Reading a minibinder's interface with a DUF2314 protein

The target is a DUF2314 domain-containing protein from Rhodobacterales, and the sequence here may be just one domain of it. The site spans exposed strand edges, nearby loops and helices, mixing hydrophobic patches with many acidic side chains.

Target sequence: MPRFAIMLLSLSLAFAAPLSGHAQQGPGDESVVSIADDDPAMVDAIETARGHLGQVLTAAINEFGVAHPGLTLKVAFPVESAQMDREVIWLSDISLAQDGMAGRLANDPVAMPGLKFGDEVRFTQDMIYDWGLAGPDDRIFGHFTTRVLLDQIPKAQADEIRTMLSDDPLPEAWR

Starting binder: MIKIFIPKEDTLKKAIKKKKKIYKERFQKRYKEYGYKPLSDEEVSKKVKKYIYLAYFFYYEKD

The 63-residue binder has a strand at each end and two helices between them. All structures and outcomes here are computed, and none is measured. Each round makes swaps in the parent sequence, meaning the best binder so far, and only an improvement replaces it.

Q: How does Ile6→Arg + Tyr51→Ser affect the bound state?

A: It is predicted to be destabilised. In the first strand, Arg6 keeps the backbone hydrogen bond to target Ser31 but trades packing on target Val33 for Pro154. In the second helix, little Ser51 loses the tyrosine's contact with target Ile140. Either loss of hydrophobic packing could be responsible.

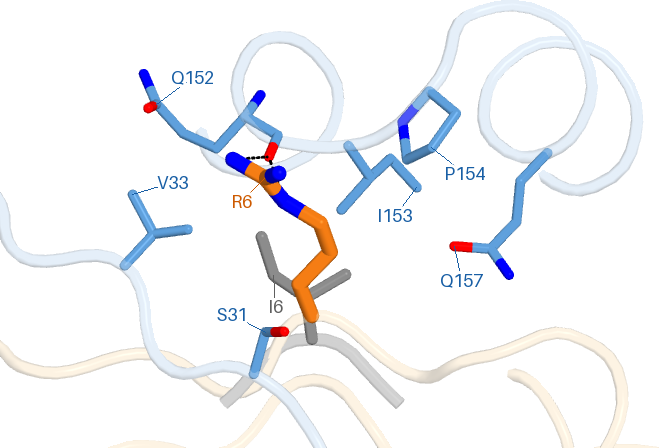
Ile6→Arg near target Ser31, Val33, Ile153 and Pro154, with the old side chain gray, the new one orange and target residues blue. Dashes in these pictures mark polar contacts in a single prediction; only those that persist from model to model count as bonds in the text.

Q: How does Glu9→Lys + Thr11→Lys + Glu42→Lys compare with the parent sequence?

A: It probably matches the parent. Lys9 removes a negative charge near target Glu160, Lys11 gains a salt bridge to target Glu30, and position 42 makes no lasting contact either way. Charge pairs at an exposed rim may be worth little because water competes for them.

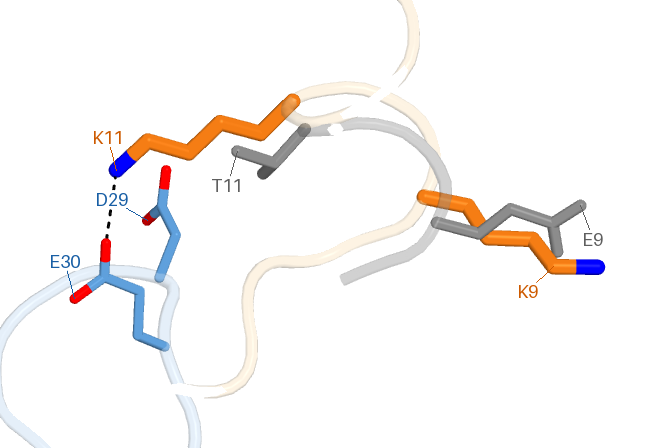
Thr11→Lys and Glu9→Lys with target Asp29 and Glu30.

Q: Imagine a binder differing only by Glu61→Asp + Asp63→Tyr. How would its affinity compare?

A: Predicted affinity is roughly unchanged. In the last strand, the shorter Asp61 keeps its salt bridge and backbone bond to target Arg86 but lets go of target Asp85 and Tyr129. At the tip, Tyr63 gives up a salt bridge to that arginine while removing a charge near target Asp37 and Asp85, so the effects may cancel.

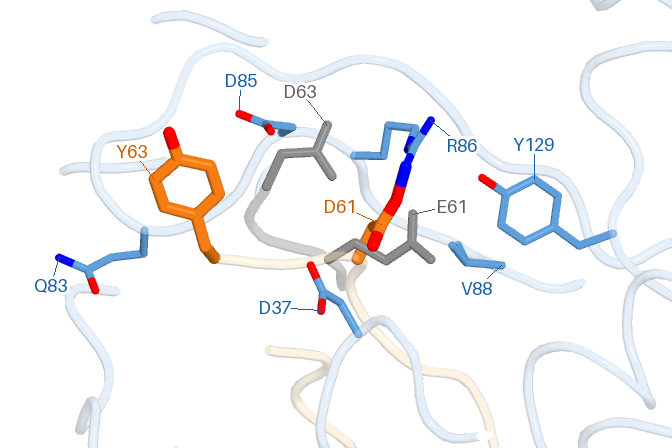
Glu61→Asp and Asp63→Tyr near target Asp85, Arg86 and Tyr129.

Q: What does Ile4→Tyr + Lys50→Glu + Glu61→Gln do to the bound state?

A: The modelled complex is less stable. Tyr4 keeps its strand pairing and adds target Met42 to its contacts. However, Glu50 loses the lysine's hydrogen bond to the target's Asp138 backbone and its packing on Ile140, while neutral Gln61 cannot form the salt bridge to target Arg86. Poorer charge matching is a plausible cause.

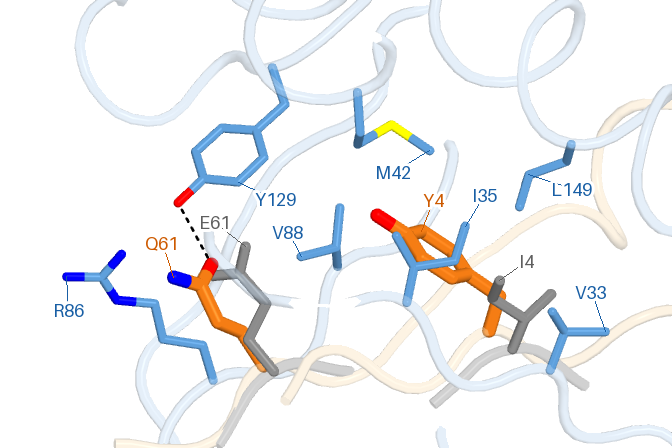
Ile4→Tyr and Glu61→Gln with target Ile35, Met42, Arg86 and Tyr129.

Q: How does Tyr53→Phe + Phe57→Gln measure up against the parent?

A: It likely performs about as well. Phe53, lacking a hydroxyl, loses the hydrogen bond to target Glu160 but adds packing on target Ile161. In the loop after the second helix, Gln57 gives up target Trp90 and Ile153 and hydrogen-bonds to target Gln157, which may compensate.

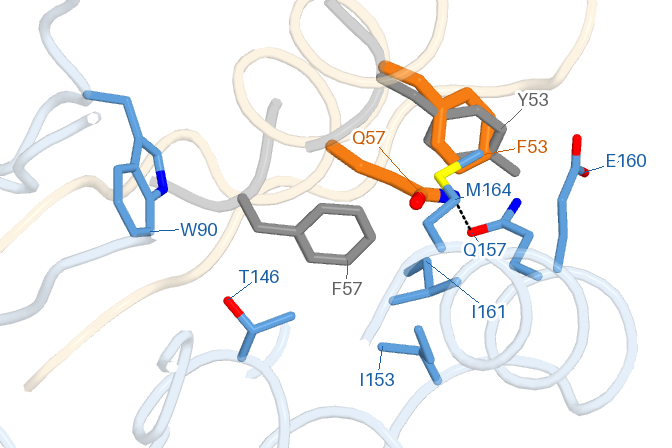
Tyr53→Phe and Phe57→Gln near target Trp90, Gln157, Glu160 and Ile161.

Q: Suppose the binder carries Ile2→Thr + Lys8→Ala + Tyr23→Arg. What happens to affinity?

A: It is expected to stay comparable. Thr2 keeps the backbone pairing with target Ile35 and exchanges packing for hydrogen bonding to target Asp37. Ala8 still touches target Asp29, and Arg23 still rests on target Phe117.

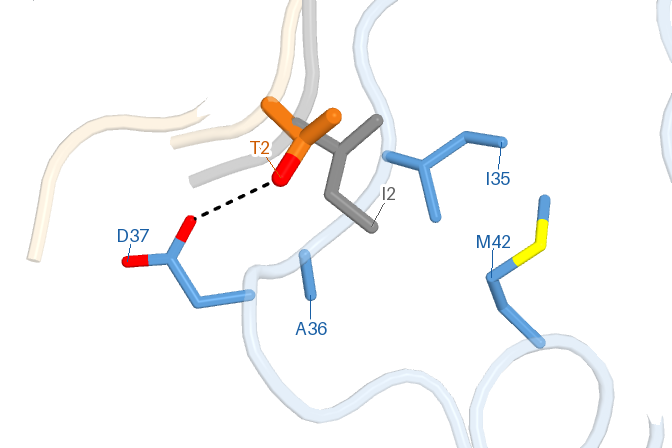
Ile2→Thr beside target Ile35 and Asp37.

Q: How would you describe the bound state after Tyr53→Arg + Asp63→Lys?

A: It is predicted to be stabilised, and both swaps enter the parent sequence. Arg53 turns a hydrogen bond with target Glu160 into a salt bridge while still packing on target Met164. Lys63 loses the bridge to target Arg86 but ends the repulsion from target Asp37 and Asp85. Positive charge plausibly suits these acidic surroundings, though neither swap is tested alone.

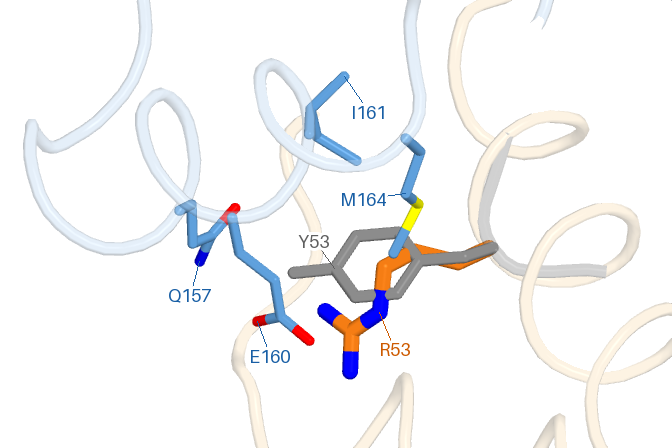
Tyr53→Arg with target Gln157, Glu160, Ile161 and Met164.

Q: How does Tyr23→Thr + Tyr34→Trp + Lys63→Asp fare against this parent?

A: It probably outperforms it, and all three swaps are kept. At the end of the first helix, the larger Trp34 ring spreads over the target's loop, adding Ile61 and hydrogen-bonding to the backbone of Val66 and Ala67 instead of Ala60. Thr23 only grazes target Phe117, and Asp63 regains both its salt bridge and its repulsions. The tryptophan's fit is a likely, but unproven, source of the gain.

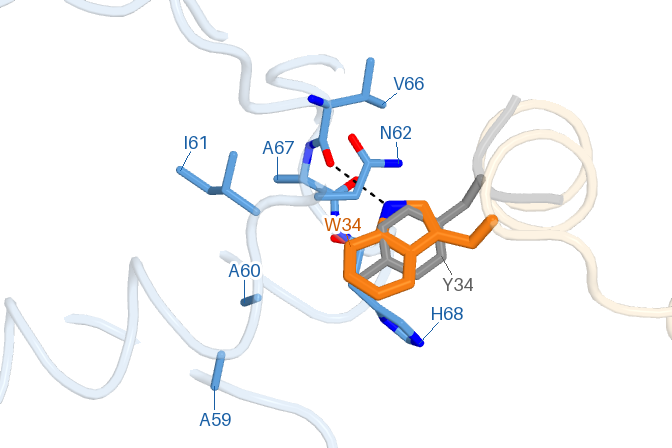
Tyr34→Trp against target Ala60, Ile61, Asn62, Val66, Ala67 and His68.

Q: Picture a version with Leu12→Tyr + Arg26→Glu + Ala55→Met + Glu61→Ala. Where does its affinity land?

A: Predicted affinity is far lower, and the binder shifts. Ala61 loses the strand pairing, the salt bridge to target Arg86 and the hydrogen bond to target Tyr129. Glu26 leaves target Asp93 and Arg104, while position 12 stays off the interface. Met55 reaches beyond target Ala106 to Thr72 and Trp90, so its bulk may push the binder out of place.

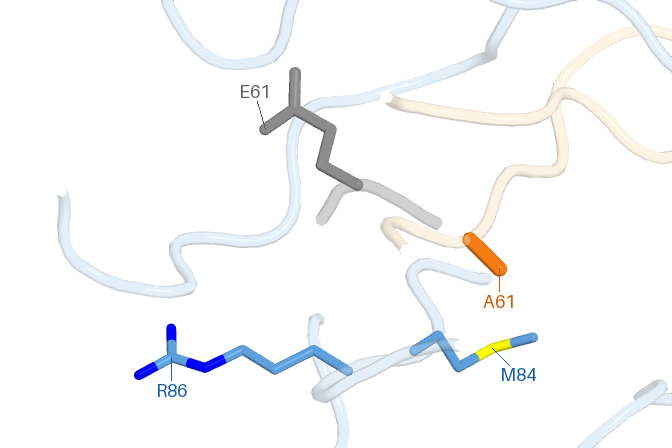
An overlay of Glu61→Ala near target Met84 and Arg86.

Q: How does the bound state respond to Pro7→Asn + Tyr31→His + Tyr59→Leu?

A: It is computed to be less stable. Tyr59 packs on target Lys74 and Val88 and pairs with the latter's backbone, whereas Leu59 touches only target Asn107. His31 mostly loses target Pro69, and Asn7 drops contacts that were already faint. Loosening the last strand seems the main cost.

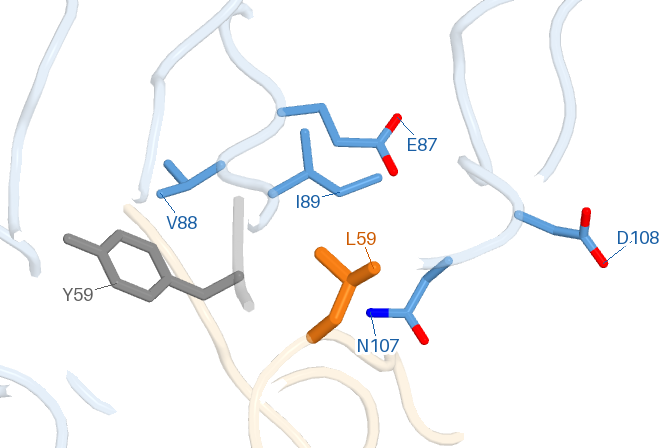
An overlay of Tyr59→Leu near target Val88, Ile89 and Asn107.

Q: How does Met1→Tyr + Ala55→Gly + Tyr56→Lys + Phe57→Leu rate against the parent?

A: It probably falls far short, and it adopts a different pose. Leu57 leaves the phenylalanine's pocket around target Leu149, Ile153 and Ile161. Gly55 loses target Ala106, and Lys56 moves from target Asn107 to Thr58. Tyr1 gains contacts, but in the altered arrangement. Glycine's flexibility may unsettle the helix end that positions the loop.

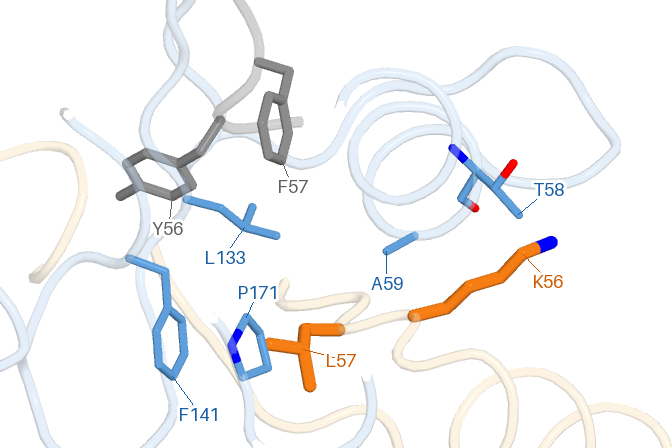
An overlay of Phe57→Leu and Tyr56→Lys with target Thr58, Ala59 and Leu133.

Q: If the only changes are Tyr51→Asn + Arg53→Ile, how does affinity compare?

A: It is predicted to be far lower, with no reliable pose from which to read new contacts. The swaps remove the ring that covers target Ile140 and the charge that pairs with target Glu160. Since an uncharged Phe53 is tolerated earlier, suspicion falls on position 51, though isoleucine may also be a poor fit.

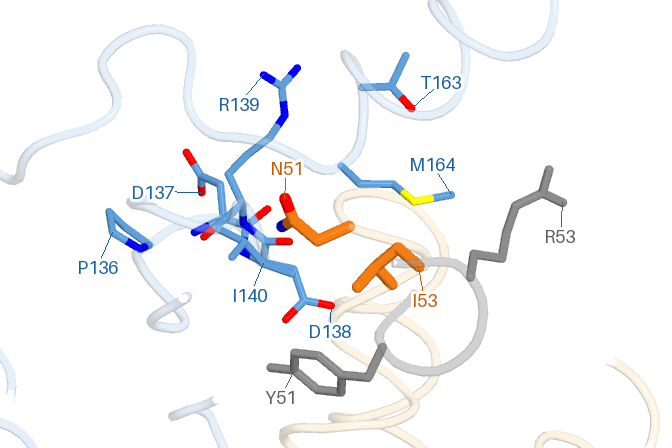
Arg53→Ile and Tyr51→Asn laid onto the parent's pose, near target Asp138, Ile140 and Met164.

Q: What is the impact of Ile22→Tyr + Tyr56→Lys on the bound state?

A: Its modelled stability is essentially unaltered. In the first helix, Tyr22 keeps the packing on target Phe117 and adds a hydrogen bond to the target's Gly118 backbone. Lys56 only brushes target Asn107, where the tyrosine packs. A gain and a loss may balance here.

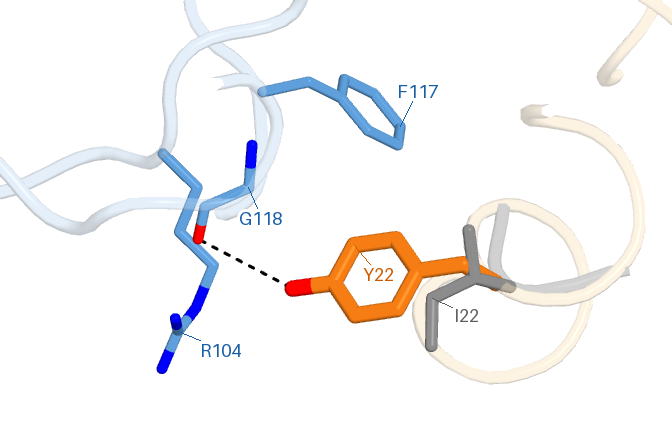
Ile22→Tyr beside target Arg104, Phe117 and Gly118.

Q: How does Ile6→Val + Lys18→Pro + Trp34→Lys + Lys47→Tyr stand against the parent?

A: It probably performs far worse, and it docks differently. Lys34 abandons the tryptophan's loop for target Asp93 and Glu120, Tyr47 loses the salt bridge to target Asp138, and Val6 loses target Val33. Pro18 now meets target Pro69, but proline lacks a backbone NH and may distort the first helix.

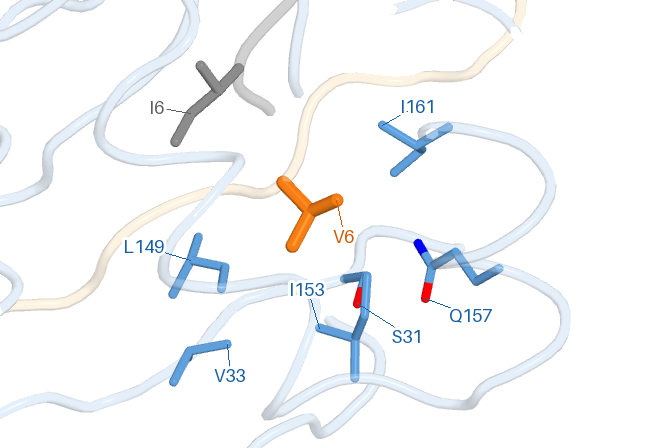
An overlay of Ile6→Val near target Ser31, Val33 and Ile153.

Q: Imagine Pro7→Lys + Glu9→Tyr + Leu54→Met + Phe57→Gln. How would affinity change?

A: Expected affinity is lower, and the pose shifts. Lys7 gains a salt bridge to target Glu30, Tyr9 removes the charge near target Glu160, and Met54 keeps the leucine's contacts and adds target Met164. Gln57, however, largely vacates the hydrophobic pocket. It is tolerated earlier, when it bonds to target Gln157, so its cost seems to depend on context.

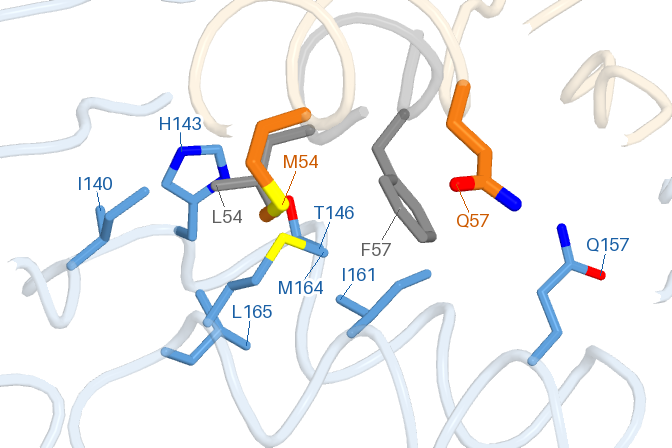
Leu54→Met and Phe57→Gln with target His143, Gln157, Ile161 and Met164.

Q: How do you read the bound state with Phe27→Leu + Lys62→Leu + Asp63→Gly?

A: It is predicted to be about as stable. Leu27 still packs on target Pro69, and Leu62 keeps target Met84 while losing the salt bridge to target Asp85. Gly63 sheds both attractive and repulsive contacts, suggesting a forgiving tip.

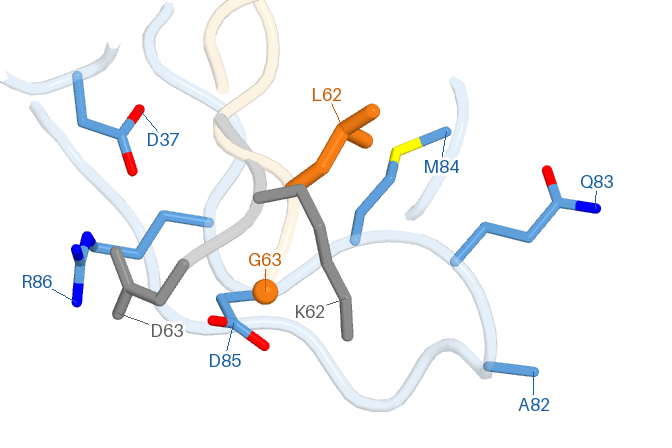
Lys62→Leu and Asp63→Gly near target Met84, Asp85 and Arg86.

Q: How does Lys8→Ser + Ile22→Tyr + Phe57→Met + Asp63→Lys compare with the parent?

A: It probably outperforms it, and all four swaps are kept. Flexible, hydrophobic Met57 fills most of the phenylalanine's pocket and keeps the backbone bonds to target Lys74 and Trp90. Tyr22 again bonds to target Gly118, now with binder Tyr56 intact. Ser8 settles on target Asp29, and Lys63 again trades a salt bridge for less repulsion. No single swap can claim the gain.

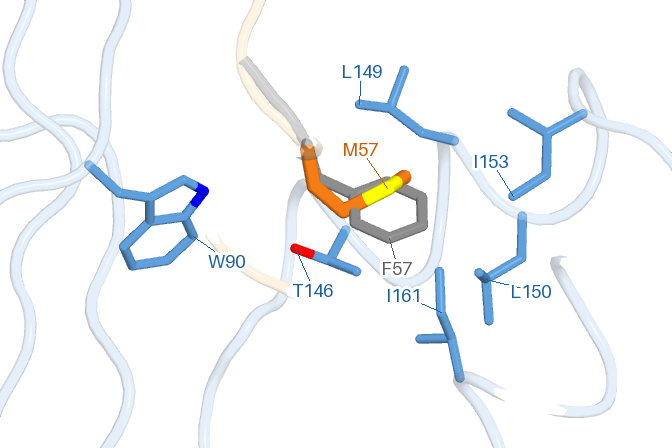
Phe57→Met among target Trp90, Thr146, Leu149, Ile153 and Ile161.

That variant is the best overall, predicted to bind far better than the start through a confidently modelled interface. Its net changes are Lys8→Ser + Ile22→Tyr + Tyr23→Thr + Tyr34→Trp + Tyr53→Arg + Phe57→Met + Asp63→Lys.

Final binder: MIKIFIPSEDTLKKAIKKKKKYTKERFQKRYKEWGYKPLSDEEVSKKVKKYIRLAYMFYYEKK

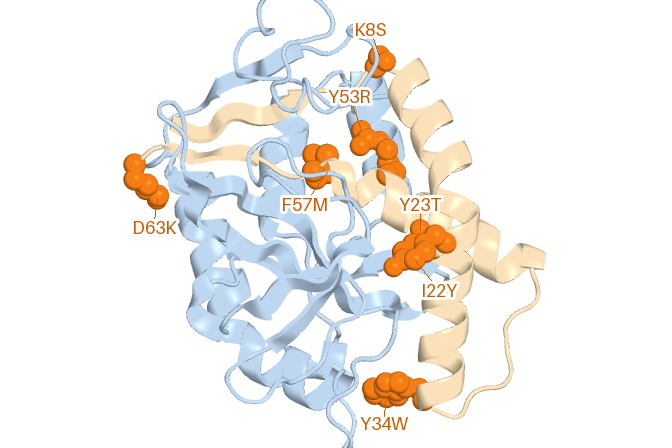
The whole final complex, with the target pale blue, the binder pale orange and side chains that differ from the start as orange spheres.

The predictions favor a binder that pairs with two target strands: binder positions 2, 4 and 6 along target Ile35, Val33 and Ser31, and positions 59 and 61 along target Val88 and Arg86. The side chains favored there are isoleucine at 6, tyrosine at 59 and an acid at 61. Elsewhere, they favor tryptophan at 34 against the target's loop, tyrosine at 51 over target Ile140, a small alanine at 55, and methionine or phenylalanine at 57 in the hydrophobic pocket.

Positive side chains at binder positions 26, 47, 50 and 53 appear to suit the acidic surface, although the final Arg53 bonds to target Gln157 instead of Glu160. Binder positions 8, 23 and 63 look flexible. Bearing in mind that every swap is tested in company, the predictions argue against small polar residues at 51, acids at 26 or 50, losing the charge at 61 or the rings at 34 and 59, and putting proline at 18 or glycine at 55.